A minibinder against prefoldin subunit 4

The surface covered by this binder lay mostly along a helix near the N-terminus of prefoldin subunit 4 from Piroplasmida. Isoleucines and a leucine formed a hydrophobic strip among polar and charged side chains, with loops from both ends of the chain alongside.

Target sequence: MDYEVSEEDHKKIIEFSLLHNKKLNLEQKLKLLKHEKNLLNDAQDEIIISLNTPLFHIGECFMKLTDEELELELKDKSEKLDTEIEKLTNSLQENIKESSNLKAQLYNKFGNRINLDS

Starting binder, 72 residues: PREFRRLFEGLSDEELRALVKAFRDFVDEGDYSDAEIFSIARHPVRALGPGLSEEEVNRRAKRIFFAIRRAR

Computed backbone of the complex, before any changes:
């Protein structure tokens, strides 16, 4: 029996396991939010093109006012999405820092007797 | 010698109890579903028993999960 896993070591292993699971969840959420952001950018670009087109008839003027209201709604959604992406990005970076520190401590103590990357 | 090797290559009942204790302390402070607890429990089993098959991992993770659930 060359080495014994202490109670504190068990706590560190569980803590790393929880951080690893959270990391995967954060990465998945960010991937979805960034995809939604790309779709939103495409929609905003189409409305900007429409607003810059010189179409000026009574019906087309009314359509342009509707597009301006939609542009404001898309901008509001875009700002809220940016805020959420920034929040989750910060959480992910904090997770990576904490989990990397735990991983280094555990590998320094146990070497190849433990496998944290499964 | 075979029993001795299993203690070094796998998880003993004592190690599983220690994992349950550590896991319970963190789970009580967080919002984890039952499915999440079971899924997360597999990771420390693999970490301490790298030679275990997936069936052995799942079986031990189930023991951890149900022990945590009984305490809740």
């Amino acid at each position: 029996m060359d080495y014994e896993v202490s109670e504190e070591d068990h706590k560190k292993i569980i803590e790393f396991s929880l951080l690893h699971n959270k990391k995967l969840n954060l990465e998945q959420k960010l991937k979805l939010l960034k995809h939604e952001k790309n779709l939103l950018n495409d929609a905003q670009d189409e409305i900007i093109i429409s607003l810059n087109t010189p179409l000026f008839h009574i019906g087309e003027c009314f359509m342009k006012l509707t597009d301006e209201e939609l542009e404001l709604e898309l901008k509001d959604k875009s700002e809220k999405l940016d805020t959420e992406i920034e929040k989750l990005t910060n959480s992910l970076q904090e997770n990576i820092k904490e989990s990397s520190n735990l991983k280094a401590q555990l590998y320094n103590k146990f070497g190849n007797r433990i496998n944290l990357d499964s | 010698p075979r029993e001795f090797r299993r203690l070094f290559e796998g998880l003993s009942d004592e190690e599983l109890r220690a994992l349950v204790k550590a896991f319970r302390d963190f789970v009580d402070e967080g919002d984890y579903s039952d499915a999440e607890i079971f899924s997360i429990a597999r990771h420390p089993v693999r970490a301490l028993g790298p030679g275990l098959s997936e069936e052995e991992v799942n079986r031990r993770a189930k023991r951890i999960f149900f022990a945590i659930r009984r305490a809740r």

The binder's second helix initially lay against target His10, Ile14 and Leu18, while its third covered target Ser17 and reached the loop around Ile114. All structures and binding effects here were computed, so they are plausible estimates and not measurements.

Compared with the starting design, the binder carrying p.His43Thr/p.Ala47Ile showed a loss of predicted affinity. Binder His43 had hydrogen-bonded to target Ser17 and the Leu116 backbone, and binder Ala47 had rested against target Ile114. The variant could not be placed reliably, and neither change could be blamed alone.

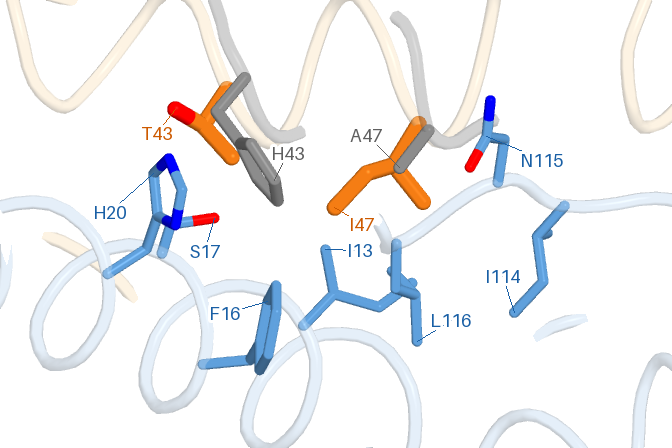
The p.His43Thr/p.Ala47Ile changes near target Ser17 and Ile114, with old side chains gray, new ones orange and target residues blue. Here and below, any dashes link polar atoms that lie close in one sampled model; the discussion ignores those that don't recur across predictions.

When the starting binder acquired p.Phe23Met/p.Phe26Tyr/p.Ile40Leu, the complex was predicted to be less stable. The original side chains had together covered target Ile14, Leu18 and their neighbors, but no dependable arrangement emerged for the replacements.

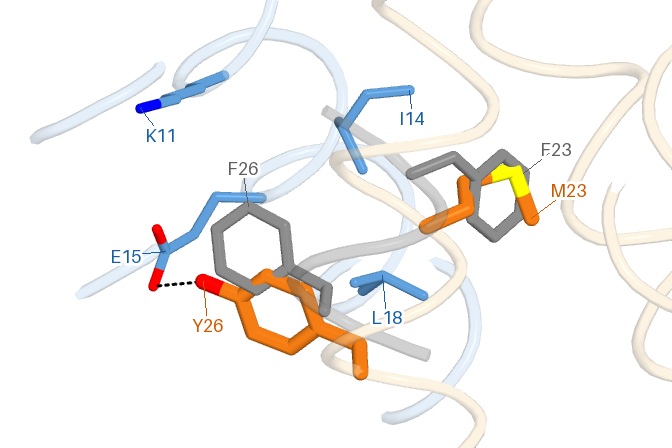
The p.Phe23Met/p.Phe26Tyr changes beside target Ile14, Glu15 and Leu18.

With p.Phe23Met alone, the binder was predicted to outbind the starting design, and it became the current lead. Methionine lay against target Ile14 as phenylalanine had, perhaps fitting better through its flexibility. Binder Glu15 also gained a hydrogen bond to target His10. The preceding loss therefore probably involved position 26 or 40.

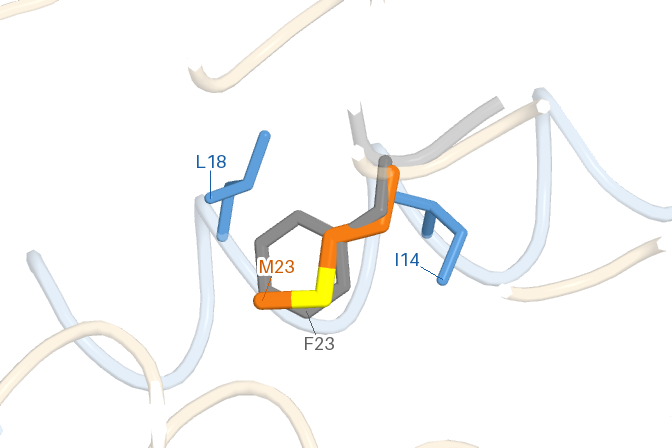
The p.Phe23Met change beside target Ile14 and Leu18.

For p.Phe4Glu/p.Ala22His/p.Phe26Ile, the computed verdict was an impaired binder. Binder Glu4 and His22 made new contacts, but Ile26 no longer reached target Lys11 or Glu15. The backbone hydrogen bond between binder Ala47 and target Asn115 also disappeared, and these losses may have outweighed the gains.

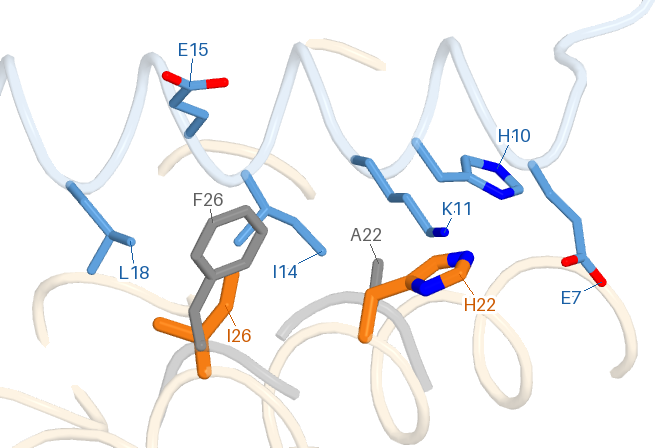
The p.Ala22His/p.Phe26Ile changes near target His10, Lys11, Ile14 and Leu18.

Relative to the current lead, the p.Phe8Leu/p.Ala18Leu design lost predicted affinity. Binder Phe8 had reached target Arg113 and Ile114, whereas the smaller leucine found no lasting partner. Position 18 stayed against target His10, but binder Glu15 lost its hydrogen bond there. Either loss could have mattered.

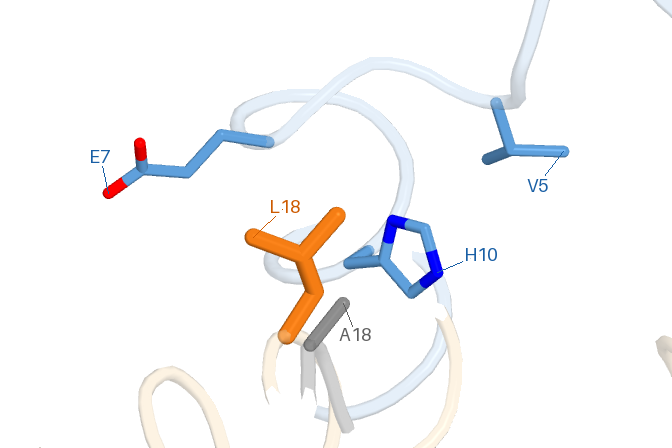
The p.Ala18Leu change near target Val5, Glu7 and His10.

Introducing p.Ile40Phe/p.His43Lys made the modelled complex far less stable. Binder Ile40 had fitted against target Ser17, Leu18 and Asn21, and binder His43 against target Phe16, Ser17 and His20. Added bulk or loss of the histidine's hydrogen bonds may have spoiled that fit, though no trustworthy placement was available to show it.

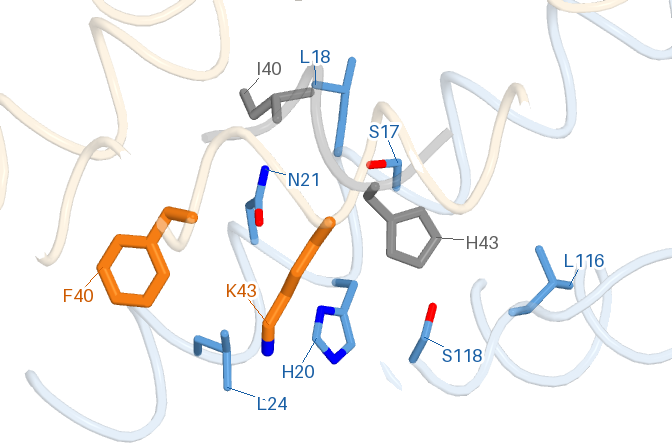
The p.Ile40Phe/p.His43Lys changes near target Ser17, Leu18, His20 and Asn21.

With p.Arg2Ser in place, the binder was expected to roughly match the current lead, which was retained. Neither side chain at this position in the first helix made lasting contact with the target.

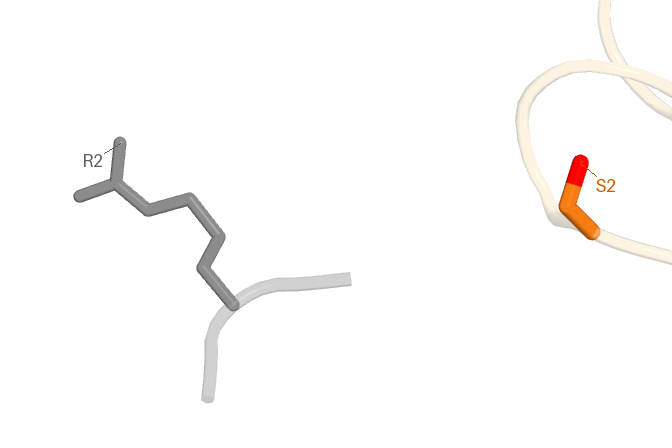
The p.Arg2Ser change, with the old binder laid onto the new pose and no target residue close enough to draw.

The p.Pro1Ser/p.Phe26Arg/p.Pro44Ala variant was predicted to be an improved binder and became the current lead. Binder Arg26 kept contact with target Ile14 and Leu18 while forming a salt bridge to target Glu15, a natural role for a long aliphatic chain with a charged tip. Binder position 44 traded contact with target Ile14 for a backbone hydrogen bond to Ser17, and position 1 remained unengaged. The individual contributions were not separated.

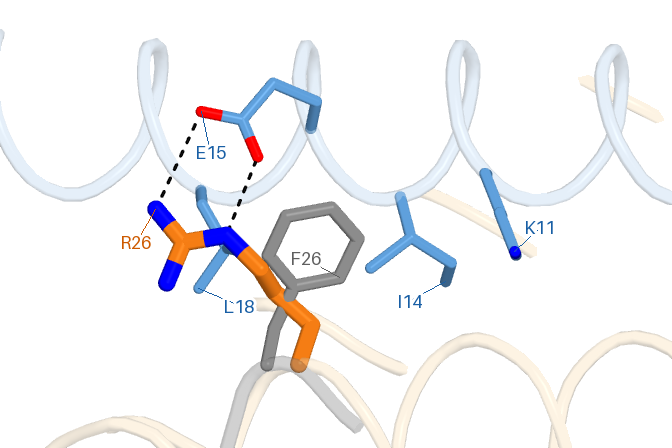
The p.Phe26Arg change beside target Lys11, Ile14, Glu15 and Leu18.

Against that lead, the binder carrying p.Arg6Gln/p.Arg26Leu/p.Leu48Phe showed a large drop in predicted affinity. Binder Arg6 had only grazed the target, so likelier causes were removal of the Arg26 salt bridge or crowding where binder Leu48 had met target Ile13. The variant's position on the target was uncertain.

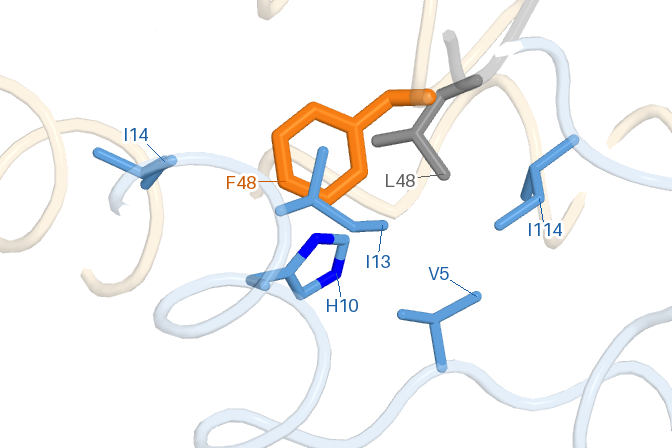
The p.Leu48Phe change near target His10, Ile13 and Ile114.

Once the binder acquired p.Glu36Asp/p.Ala47Val, the complex was predicted to be more stable, making this the current lead. Binder Val47 kept the backbone hydrogen bond to target Asn115 and added packing against Ile13, Phe16 and Ile114, apparently filling a hydrophobic recess. Binder Asp36 hydrogen-bonded to target Asn21 and Asn25, where glutamate had bonded only to Asn25, and binder Ser39 also engaged Asn21. Either change, or both, could have helped.

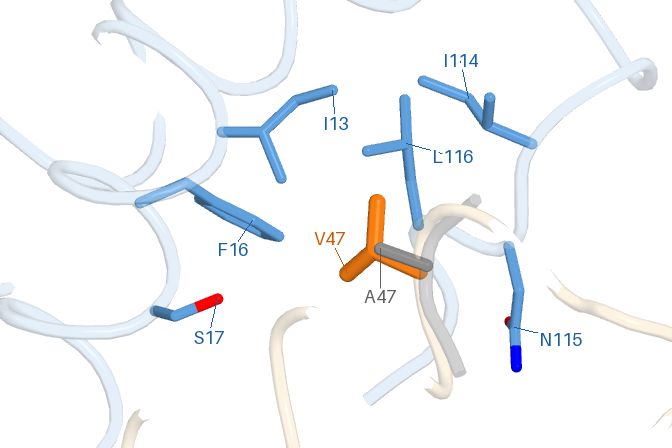
The p.Ala47Val change among target Ile13, Phe16, Ile114 and Asn115.

With p.Leu19Ile/p.Leu48Asn, the binder was predicted to fall far short of the current lead. Position 19 still met target His10, but binder Asn48 only brushed target Ile13, a hydrophobic partner better suited to leucine. Binder Glu15 also lost its hydrogen bond, and Arg26 slipped off target Ile14.

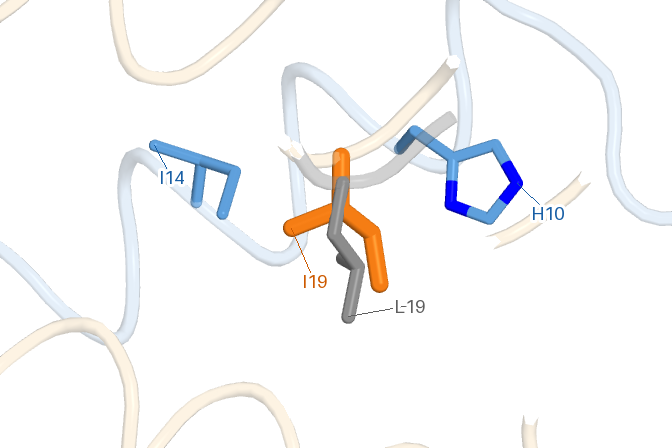
The p.Leu19Ile change beside target His10 and Ile14.

The prediction for p.Ala18Thr was an impaired binder. Threonine touched target His10 just as alanine had, so the local contacts did not explain it. Farther away, binder Val47 gained target Leu116 but lost Phe16 and the backbone bond to Asn115, suggesting a shift in seating.

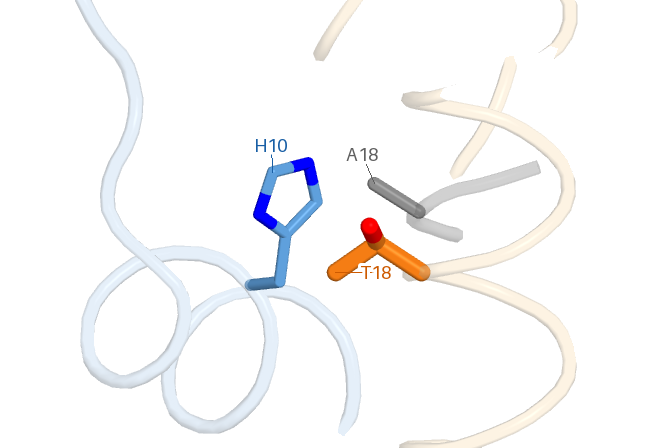
The p.Ala18Thr change beside target His10.

Compared with the current lead, the p.Leu19His design suffered a large loss of computed affinity. Histidine kept leucine's contact with target His10, hydrogen-bonded to it and also reached Ile14. However, binder Glu15 lost its own bond to His10, and Val47 left target Phe16. Partly burying a polar ring may have cost more than the new contacts returned.

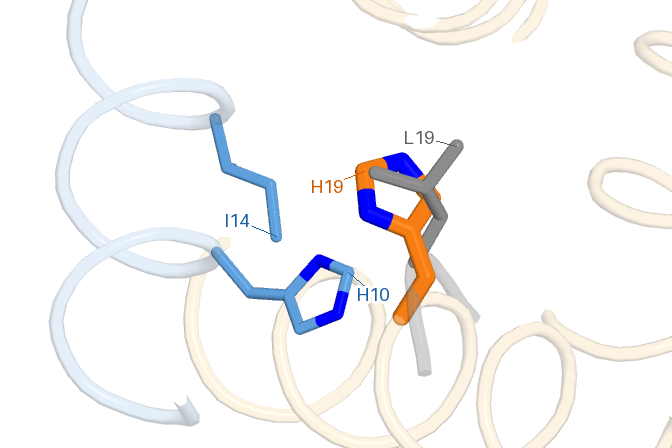
The p.Leu19His change beside target His10 and Ile14.

Given p.Arg26Leu alone, the complex was expected to be less stable. Leucine still covered target Ile14 and Leu18 and touched Glu15, but could not pair with its charge. This supported a role for the salt bridge, although binder Val47 also lost contact with target Phe16.

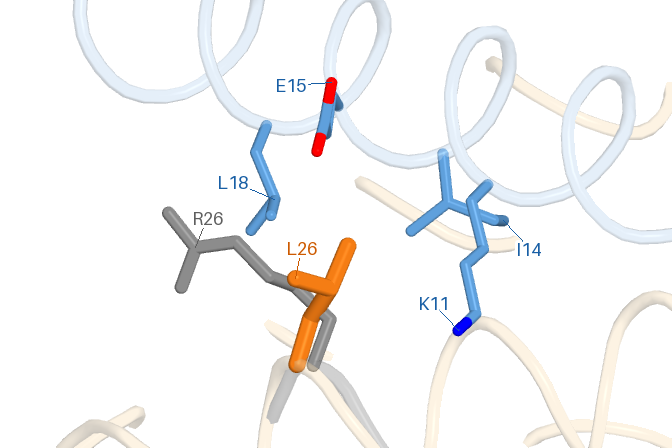
The p.Arg26Leu change beside target Ile14, Glu15 and Leu18.

With p.Ala18Leu/p.Val27Met in place, predicted binding about matched the current lead, and neither change was kept. Binder Leu18 stayed against target His10, and Met27 just reached target Leu18, where valine had made no lasting contact. Binder Glu15 let go of His10 without an evident net cost.

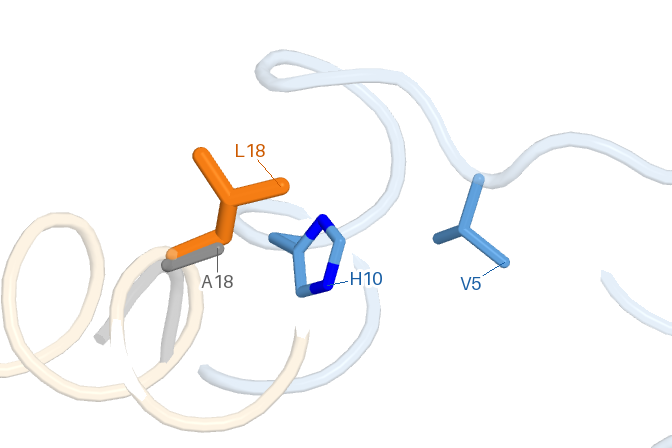
The p.Ala18Leu change near target Val5 and His10.

For p.Glu15Ile/p.Arg26Pro/p.Asp36Ser, the computed verdict was a severely impaired binder. The changes removed the side chains that had bonded to target His10, Glu15, Asn21 and Asn25, and proline may also have distorted the binder's second helix. No reliable bound arrangement emerged.

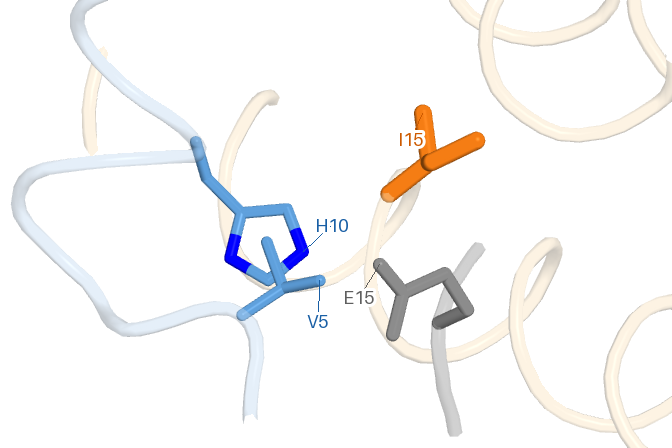
The p.Glu15Ile change near target Val5 and His10, with the variant laid onto the earlier design's pose.

Tried on the current lead, p.Arg2Ser again brought essentially no change in predicted affinity and was not carried forward. Position 2 still had no steady partner on the target with either side chain.

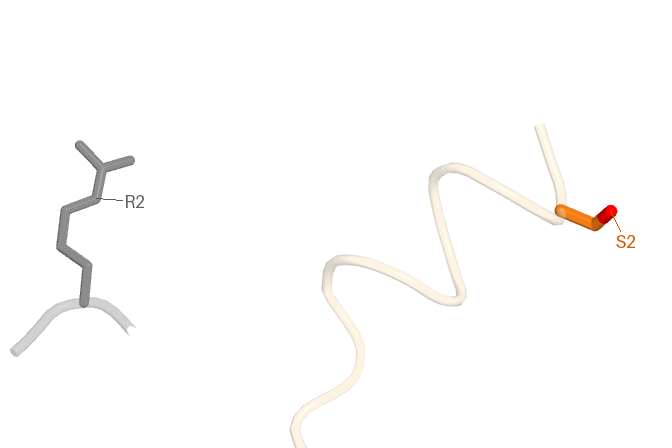
The p.Arg2Ser change, with the old binder superposed on the new pose and no target residue within drawing range.

With p.Asp25Glu, the modelled complex was about as stable as before, and the current lead stood. Aspartate had made no lasting contact, whereas the longer glutamate formed a salt bridge to target Lys11. It also approached the like charge of target Glu7, which may have cancelled the benefit.

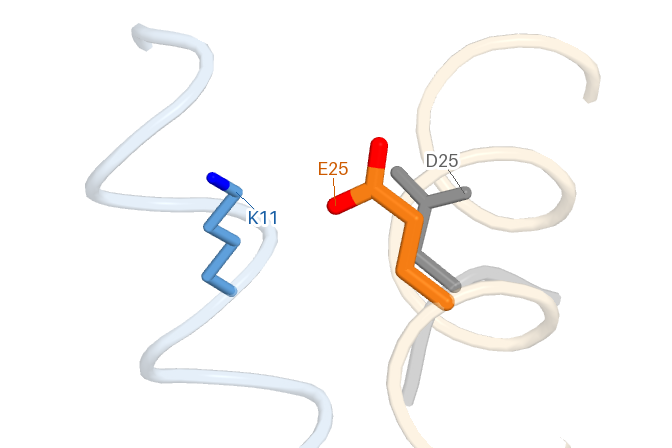
The p.Asp25Glu change beside target Lys11.

The best design overall carried p.Pro1Ser/p.Phe23Met/p.Phe26Arg/p.Glu36Asp/p.Pro44Ala/p.Ala47Val. It was predicted to bind far better than the starting design, with a confidently modelled interface.

Final sequence: SREFRRLFEGLSDEELRALVKAMRDRVDEGDYSDADIFSIARHAVRVLGPGLSEEEVNRRAKRIFFAIRRAR

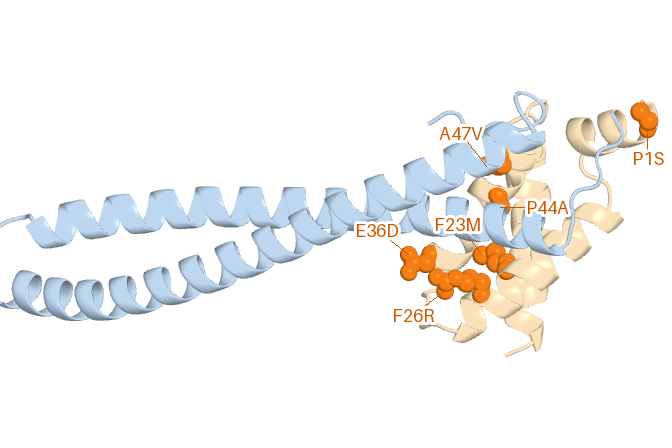
The final complex, with the target pale blue, the binder pale orange and side chains that differ from the start as orange spheres.

Taken together, the predictions favored hydrophobic cover for the target's central strip, with polar partners at its edges. On the binder's second helix, that meant Leu19 and Ala18 against target His10, methionine at 23 against target Ile14, and arginine at 26 crossing target Ile14 and Leu18 to pair with Glu15. On the third helix, where changes were only tried in combination, they favored aliphatic residues at 40, 47 and 48 (isoleucine, valine and leucine), His43 and Ala44 bonding to target Ser17, and Asp36 bonding to target Asn21 and Asn25.

The predictions argued against histidine at binder position 19, threonine at 18 and giving up the positive charge at 26. Less certainly, they disfavored replacing Phe8 or His43, an aromatic ring at 40 or 48, and a polar residue at 48. An extra hydrogen bond or salt bridge did not by itself improve predicted binding when it displaced an existing bond or came with a like charge nearby.